The target is osmotically-inducible protein Y, or possibly one domain of it. The site considered here comprises a helical stretch, a short loop and the strand that follows, and the binder is a 120-residue nanobody (VHH).

Target sequence: MKLWAKISTVLAALLMAMTLSACSPTATSEGTGGYFDDSVITTKVKTALIGEKNLNSTQISVETFKGKVQLSGFVSSQADANRAIETARKVTGVKGVINSMVIR

Starting nanobody sequence: QVQLVESGGGMVQPGGSLRLSCAASGFTFSKYAMSWVRRAPGKGPEWVSSINPDGSTTLYADSVKGRFTISRDNAKNTLYLQMNSLKPEDTALYYCAKLAFDPYLASRDWGQGTQVTVSS

The predicted pose of the binder on its target:
Amino acid sequence: MKLWAKISTVLAALLMAMTLSACSPTATSEGTGGYFDDSVITTKVKTALIGEKNLNSTQISVETFKGKVQLSGFVSSQADANRAIETARKVTGVKGVINSMVIR
Amino acid sequence: QVQLVESGGGMVQPGGSLRLSCAASGFTFSKYAMSWVRRAPGKGPEWVSSINPDGSTTLYADSVKGRFTISRDNAKNTLYLQMNSLKPEDTALYYCAKLAFDPYLASRDWGQGTQVTVSS
């Protein structure tokens, strides 16, 4: 029964997604997902910075601790620094941005 | 040296499914969280999904939640993305990425990508 198998597979995937969502970390204070959550935030911020047009993000370092993102390294102007900060602030899960970049 | 090789892309109709694979080498795969990132034509890269080192915790972008499933096989050094209920807006070049602690996001943290095209 190929139709039944496809329906069962889709239902299983949906149930797994609902279960994962329902079993998502209930620890609002960074429970079992702490290490992972900061690494994901770092990756999302780096991804967003790479996507910024006219921003050389290859000199920007991104580190995240408990949802607070530190940007360090070098930018060409204050305008570029401001753009990097706002880009990082817009990323889901970011609780704050610390600017440690140097204008060069 | 880190190598990430994506495969499994192709052309599918809306509502179809694909399973992407990422073969990893040059690092201890089981020690690193991994991500899928995609780049649609004319757009910047977009984070899709992440998985922690032992595979017990997964995260998804809202746009794919409920349709995509990330998984990994640490014995085979392989990352997977099962994509169901595909939509035209899922059309993109899909990359796997090591969640690197390299302070500068270098090109070596990304594979070459595998193309997914969803069109009738």
């Amino acid at each position: 029964m190929k139709l039944w198998a496809k329906i069962s597979t889709v239902l299983a995937a949906l149930l797994m997604a609902m279960t994962l969502s329902a079993c998502s970390p209930t620890a609002t204070s960074e429970g079992t997902g702490g290490y992972f959550d900061d690494s994901v935030i770092t990756t999302k911020v780096k991804t967003a910075l790479i996507g910024e047009k006219n921003l050389n993000s290859t000199q920007i370092s991104v580190e995240t601790f408990k949802g607070k993102v530190q940007l360090s390294g070098f930018v060409s102007s204050q305008a570029d620094a401001n753009r990097a900060i706002e880009t990082a602030r817009k990323v889901t899960g970011v609780k704050g941005v610390i600017n440690s970049m140097v204008i060069r | 040296q880190v190598q990430l090789v994506e495969s499994g892309g192709g052309m599918v109709q809306p509502g179809g499914s694909l399973r992407l694979s990422c073969a990893a080498s040059g690092f201890t795969f089981s020690k690193y969280a991994m991500s899928w990132v995609r780049r649609a034509p004319g757009k910047g890269p977009e984070w899709v999904s992440s998985i922690n080192p032992d595979g017990s915790t997964t995260l998804y972008a809202d746009s794919v939640k409920g349709r995509f499933t990330i998984s990994r096989d640490n014995a085979k050094n392989t990352l997977y993305l099962q994509m169901n209920s595909l939509k035209p807006e899922d059309t993109a070049l899909y990359y796997c990425a090591k969640l690197a602690f390299d302070p500068y996001l270098a090109s070596r943290d990304w594979g070459q990508g595998t193309q997914v095209t969803v069109s009738s």

Residues are numbered sequentially along each chain, not by an antibody scheme. On the target, the helical part of the site runs from Tyr35 to Gly51, the loop from Ser57 to Gln59, and the strand from Ile60 to Glu63. All structures and binding changes come from computed predictions of each variant's interface, not from measurements. Each trial is made on, and compared with, the best design so far, called the baseline.

Trial 1 mutates Pro103 to Trp in the binder's CDR3. The starting design cannot be placed reliably on the target, so the proline has no assignable contacts. The variant's predicted affinity is lower than the baseline's. Its placement is also uncertain, and contacts cannot explain the result, although the loss of proline's backbone restraint may matter.

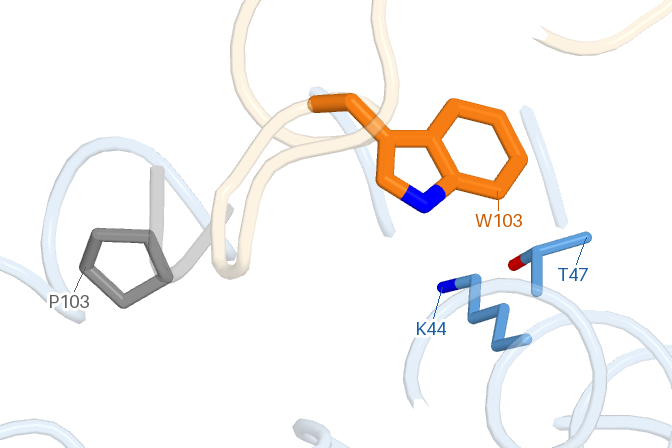
Pro103 to Trp near target Lys44 and Thr47, with the old binder laid onto the new pose, the old side chain gray, the new one orange and target residues blue. Only one of the repeated predictions is pictured each time, with dashes for its possible hydrogen bonds; only those that persist from model to model count as bonds in the text.

Trial 2 combines Leu59 to Tyr in CDR2 with Leu99 to Arg in CDR3, where neither leucine has a defined partner. Predicted binding goes down. The complex remains unresolved, so the effects of the added ring and the added positive charge cannot be separated.

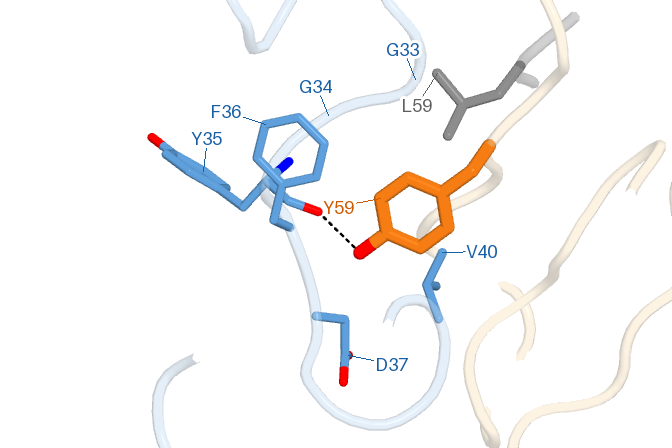
Leu59 to Tyr, with target residues including Tyr35, Phe36, Asp37 and Val40.

Trial 3 changes Ser50 to Val in CDR2, again at a position without assignable contacts. The computed outcome is a decline in binding. Exchanging a small hydroxyl-bearing side chain for a branched hydrophobic one yields no dependable binding mode, leaving the cause open.

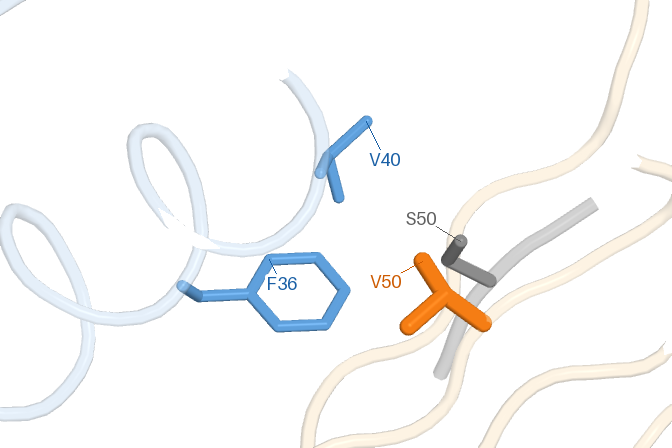
Ser50 to Val beside target Phe36 and Val40.

Trial 4 mutates Arg108 to Phe in CDR3 of the starting design, where the arginine's partners are likewise undefined. Following this mutation, modelled binding is enhanced, and the variant becomes the baseline. The nanobody now adopts a defined position, with Phe108 against target Thr43 and Ile50. An aromatic ring plausibly suits the threonine methyl and the isoleucine side chain better than a flexible, charged arginine does.

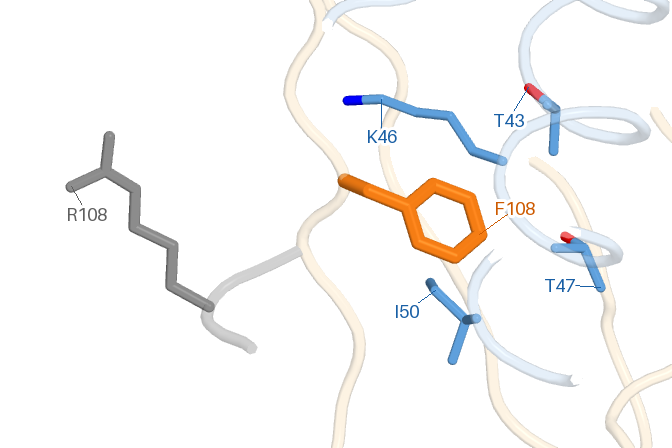
Arg108 to Phe with target Thr43, Lys46, Thr47 and Ile50, the old binder superposed on the new pose.

Trial 5 changes Ser56 to Leu in CDR2, where the serine makes no persistent contact. The variant is predicted to be about as able to bind as the baseline and is not kept. The binder repositions and its Phe101 meets target Tyr35, but Leu56 finds no regular partner, which may be why the extra hydrophobic surface brings no clear benefit.

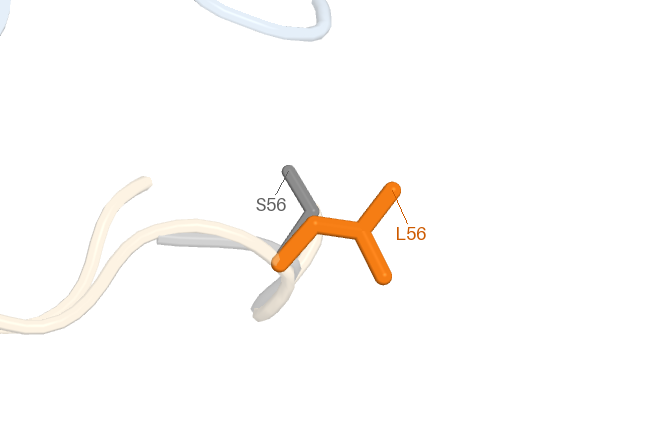
Ser56 to Leu, with the old binder laid onto the new pose and no target residue near enough to draw.

Trial 6 introduces Ala33 to Ile in CDR1, Asn52 to Ser in CDR2 and Leu99 to Asp in CDR3. Ala33 and Asn52 both rest against target Phe36, and Leu99 against target Ser39 and Thr43. Predicted affinity is higher, and all three mutations enter the baseline. In an altered pose, Ile33 and Ser52 still meet Phe36, while Asp99 only grazes Ser39 and Thr43. Isoleucine may cover the phenyl ring more fully than alanine, but no single mutation can be credited.

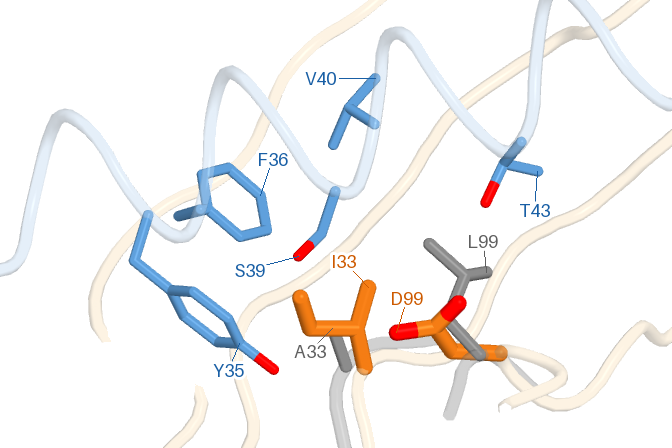
Leu99 to Asp and Ala33 to Ile, with target Tyr35, Phe36, Ser39, Val40 and Thr43.

Trial 7 pairs Asp99 to Gln with Ser107 to Tyr, both in CDR3. The aspartate lightly touches target Ser39 and Thr43, and the serine has no stable partner. Computed binding goes up, and both mutations are carried forward. Gln99 forms a hydrogen bond to target Tyr35, and Tyr107 lies against target Trp4. The longer reach of the neutral amide, the new aromatic contact, or both could account for the gain.

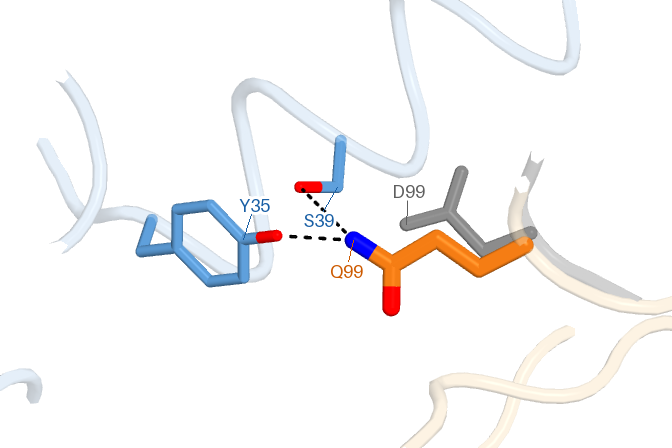
Asp99 to Gln with target Tyr35 and Ser39, the old binder superposed on the new pose.

Trial 8 introduces Ser35 to Tyr in CDR1, Ile51 to Leu in CDR2 and Leu105 to Tyr in CDR3. The binder's Ser35 and Ile51 brush target Thr43 and Phe36, respectively, while Leu105 sits among target Lys46, Leu49 and Ser57. The predicted outcome is a large decline in binding, and the baseline stands. The variant can no longer be positioned with confidence. Either bulky tyrosine might crowd the interface, although the individual effects are unresolved.

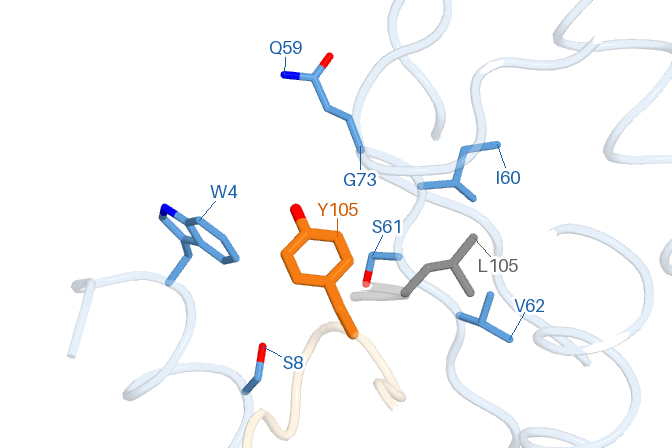
Leu105 to Tyr, with the variant laid onto the earlier design's pose and target residues including Trp4, Gln59, Ile60, Ser61 and Val62.

Trial 9 combines Ile51 to Ser in CDR2 with Tyr104 to Thr and Ala106 to His in CDR3. Tyr104 lies against target Gln59 and Ser61, whereas Ile51 and Ala106 just reach target Phe36 and Thr58, respectively. Following these mutations, modelled binding is greatly reduced, and none is kept. Ser51 still grazes Phe36, but Thr104 and His106 hold no lasting contact.

As the binder moves, its Gln99 trades a hydrogen bond to target Tyr35 for one to Thr43, and its Phe101 and Tyr107 meet target Tyr35 and Ile50. The backbone hydrogen bonds from binder Asp102 to target Lys46 and from binder Pro103 to target Val62 disappear. The new contacts apparently cannot compensate for this loosening of CDR3.

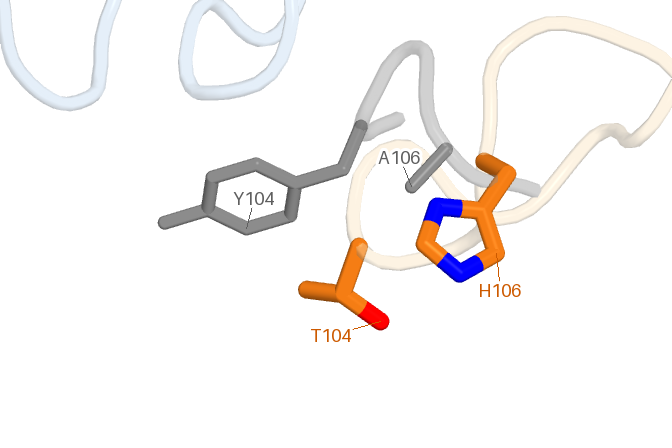
Tyr104 to Thr and Ala106 to His, with the old binder laid onto the new pose and no target residue within drawing range.

Trial 10 mutates Thr57 to Asn in CDR2, where the threonine contacts target Phe36. The variant is expected to be better able to bind and becomes the baseline. Asn57 meets the same ring, so the contacts do not explain the gain. A flat amide may simply fit beside it better than a branched threonine.

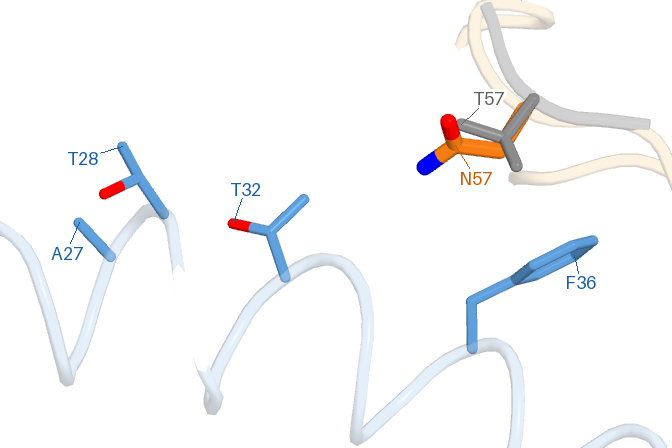
Thr57 to Asn with target Ala27, Thr28, Thr32 and Phe36.

Trial 11 changes Ser56 to Asp in CDR2, where the serine still lacks a consistent partner. Predicted affinity is lower than the baseline's. Asp56 does not engage the target either, but binder Tyr104 loses its contact with target Ile60, and binder Leu105 its contact with target Ile50. These losses occur in another loop, suggesting an indirect effect.

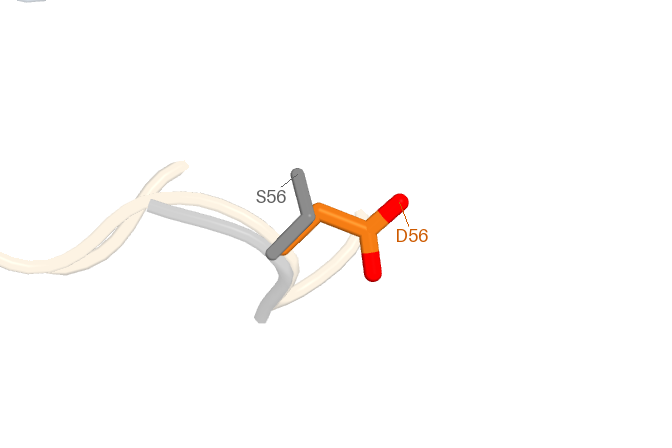
Ser56 to Asp, with no target residue close enough to show.

Trial 12 mutates Gln99 to Trp in CDR3. In the current baseline, the glutamine hydrogen-bonds to both target Tyr35 and Ser39. Computed binding goes down, so glutamine stays. Trp99 rests against target Ser39 and Thr42 without those bonds, and binder Tyr104 parts from target Ile60. Bulk seems a poor substitute for polar pairing at this hydroxyl-rich patch.

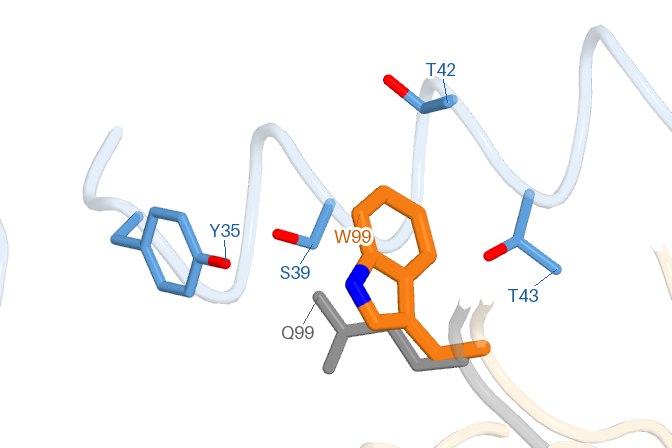
Gln99 to Trp with target Tyr35, Ser39, Thr42 and Thr43.

Trial 13 changes the binder's Thr58 to Met in CDR2, where the threonine only skims target Phe36. The predicted outcome is essentially no change in binding, and the baseline is retained. Met58 touches the ring just as lightly, consistent with a peripheral position where a longer side chain adds little.

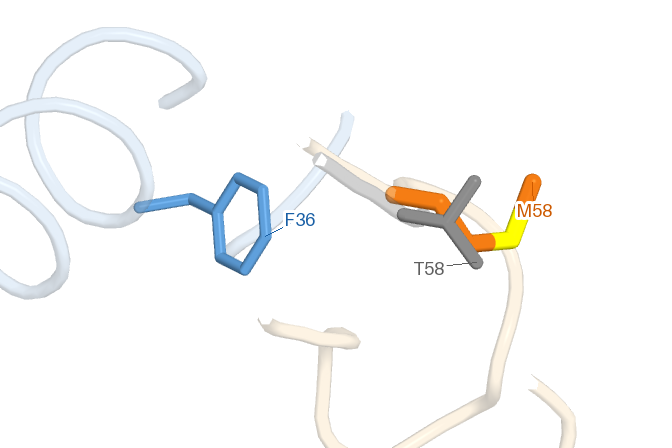
Binder Thr58 to Met beside target Phe36.

Trial 14 pairs Ser56 to Asp with Asn57 to Asp in CDR2. The serine has no regular contact, and the asparagine lies against target Phe36. Following these mutations, modelled binding is about unaltered, and neither is adopted. Asp57 keeps the Phe36 contact, Asp56 remains unengaged, and framework Trp110 of the binder loses target Ile50. The contacts do not explain why Asp56 is unfavorable alone yet tolerated here, but the result argues against simple charge repulsion.

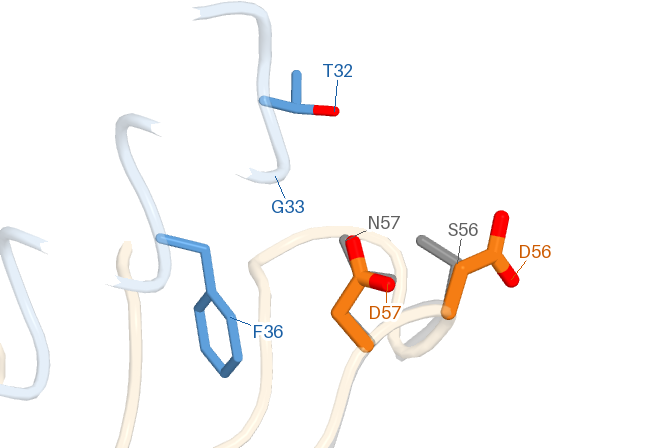
Asn57 to Asp and Ser56 to Asp, with target Thr32, Gly33 and Phe36.

Trial 15 mutates Gln99 to His, replacing the CDR3 amide that bonds to target Tyr35 and Ser39. The variant is predicted to be less able to bind and is set aside. His99 instead contacts and hydrogen-bonds to target Thr43. Binder Tyr104 also loses target Gln59 and Ile60, and binder Trp110 loses target Ile50. Hydrogen-bonding ability alone appears insufficient, and the flexible glutamine may reach its partners without disturbing the loop as either ring does.

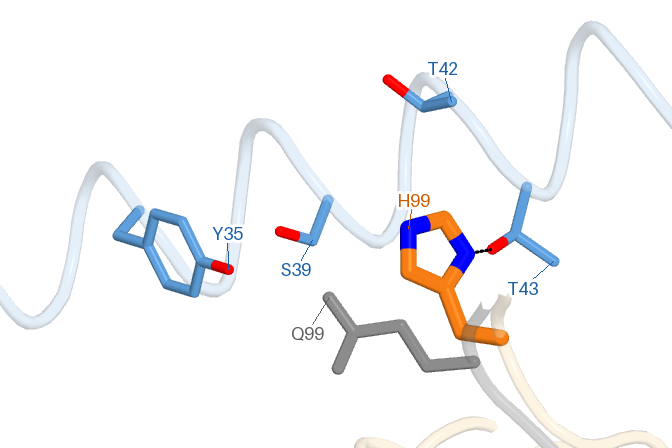
Gln99 to His with target Tyr35, Ser39, Thr42 and Thr43.

Trial 16 changes Tyr104 to Glu in CDR3, where the ring lies across target Gln59, Ile60 and Ser61. Predicted affinity is far lower, and tyrosine is retained. Glu104 merely brushes target Thr58. Binder Gln99 gains packing against target Ser39 but loses its bond to Tyr35, while binder Pro103 and Leu105 lose target Ser61 and Leu49, respectively. The broad ring probably seats CDR3 on the strand in a way a carboxylate cannot, which also fits the loss of contact with threonine in trial 9.

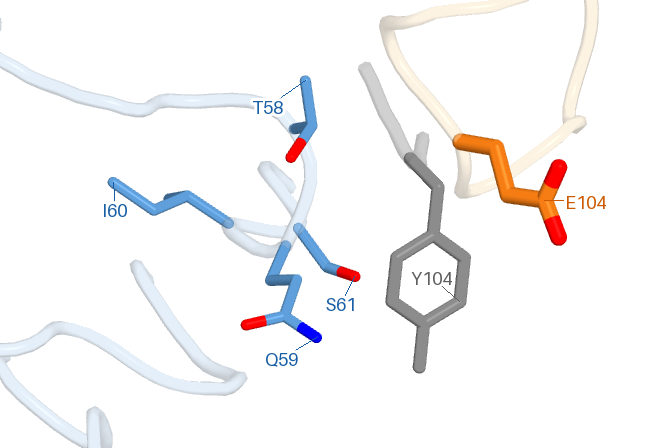
Tyr104 to Glu with target Thr58, Gln59, Ile60 and Ser61.

Trial 17 mutates Leu105 to Tyr on its own. This CDR3 leucine nestles among target Lys46, Leu49, Ile50 and Ser57, and its backbone hydrogen-bonds to that of target Ile60. Computed binding goes down, and the baseline stands. Tyr105 makes only glancing contact with target Thr58 and Ser61. Binder Tyr104 gains a backbone hydrogen bond to Ser61, but Pro103 no longer rests against that residue, and the bonds from binder Gln99 and Asp102 to target Tyr35 and Lys46 are lost. Tyrosine is probably too large or too polar for the niche between helix and strand.

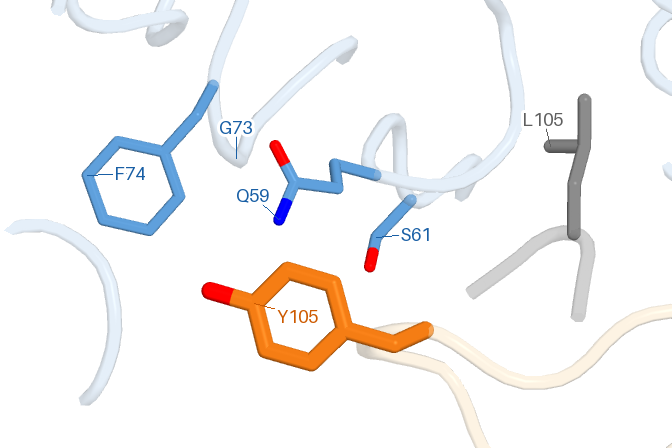
Leu105 to Tyr with target Gln59, Ser61, Gly73 and Phe74, the old binder superposed on the new pose.

The best design overall is the baseline established in trial 10, which carries Ala33 to Ile, Asn52 to Ser, Thr57 to Asn, Leu99 to Gln, Ser107 to Tyr and Arg108 to Phe. It is predicted to bind far better than the starting design, with moderate confidence in the modelled interface.

Final nanobody sequence: QVQLVESGGGMVQPGGSLRLSCAASGFTFSKYIMSWVRRAPGKGPEWVSSISPDGSNTLYADSVKGRFTISRDNAKNTLYLQMNSLKPEDTALYYCAKQAFDPYLAYFDWGQGTQVTVSS

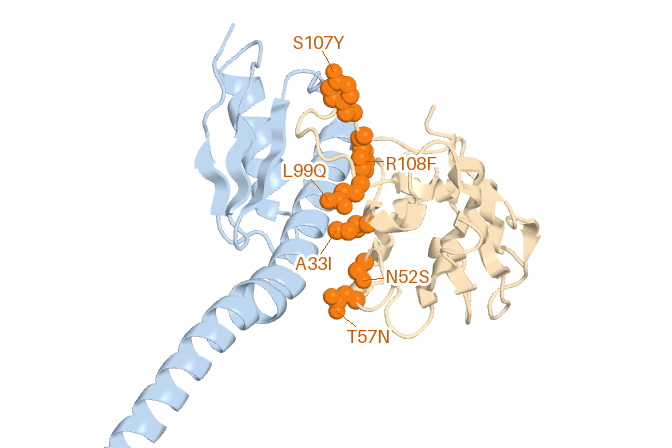
The whole final complex, with the target pale blue, the binder pale orange and side chains that differ from the start as orange spheres.

Against this target, the predictions favor a CDR3 that bridges helix and strand. They prefer phenylalanine at binder position 108 against target Thr43 and Ile50, an aliphatic leucine at 105 beside target Leu49, and an aromatic tyrosine at 104 over target Gln59 to Ser61. Backbone hydrogen bonds from binder Asp102, Pro103 and Leu105 to target Lys46, Val62 and Ile60 accompany this arrangement. At position 99, they favor a flexible, neutral glutamine that reaches target Tyr35 and Ser39. The contribution of binder Tyr107 is uncertain, as it is never tested alone and is not among the final interface's main contacts.

The favored design also surrounds target Phe36 with hydrophobic Ile33 and Leu59 and small polar Ser50, Ser52 and Asn57. Its framework residues Val37, Pro45, Trp47 and Trp110 supply further nonpolar cover along the target helix from Val40 to Gly51. Larger hydrophobic side chains at peripheral binder positions 56 and 58 bring no predicted gain. The predictions disfavor tryptophan or histidine at 99, glutamate at 104, tyrosine at 105 and a lone aspartate at 56, each of which costs CDR3 contacts beyond the mutated position.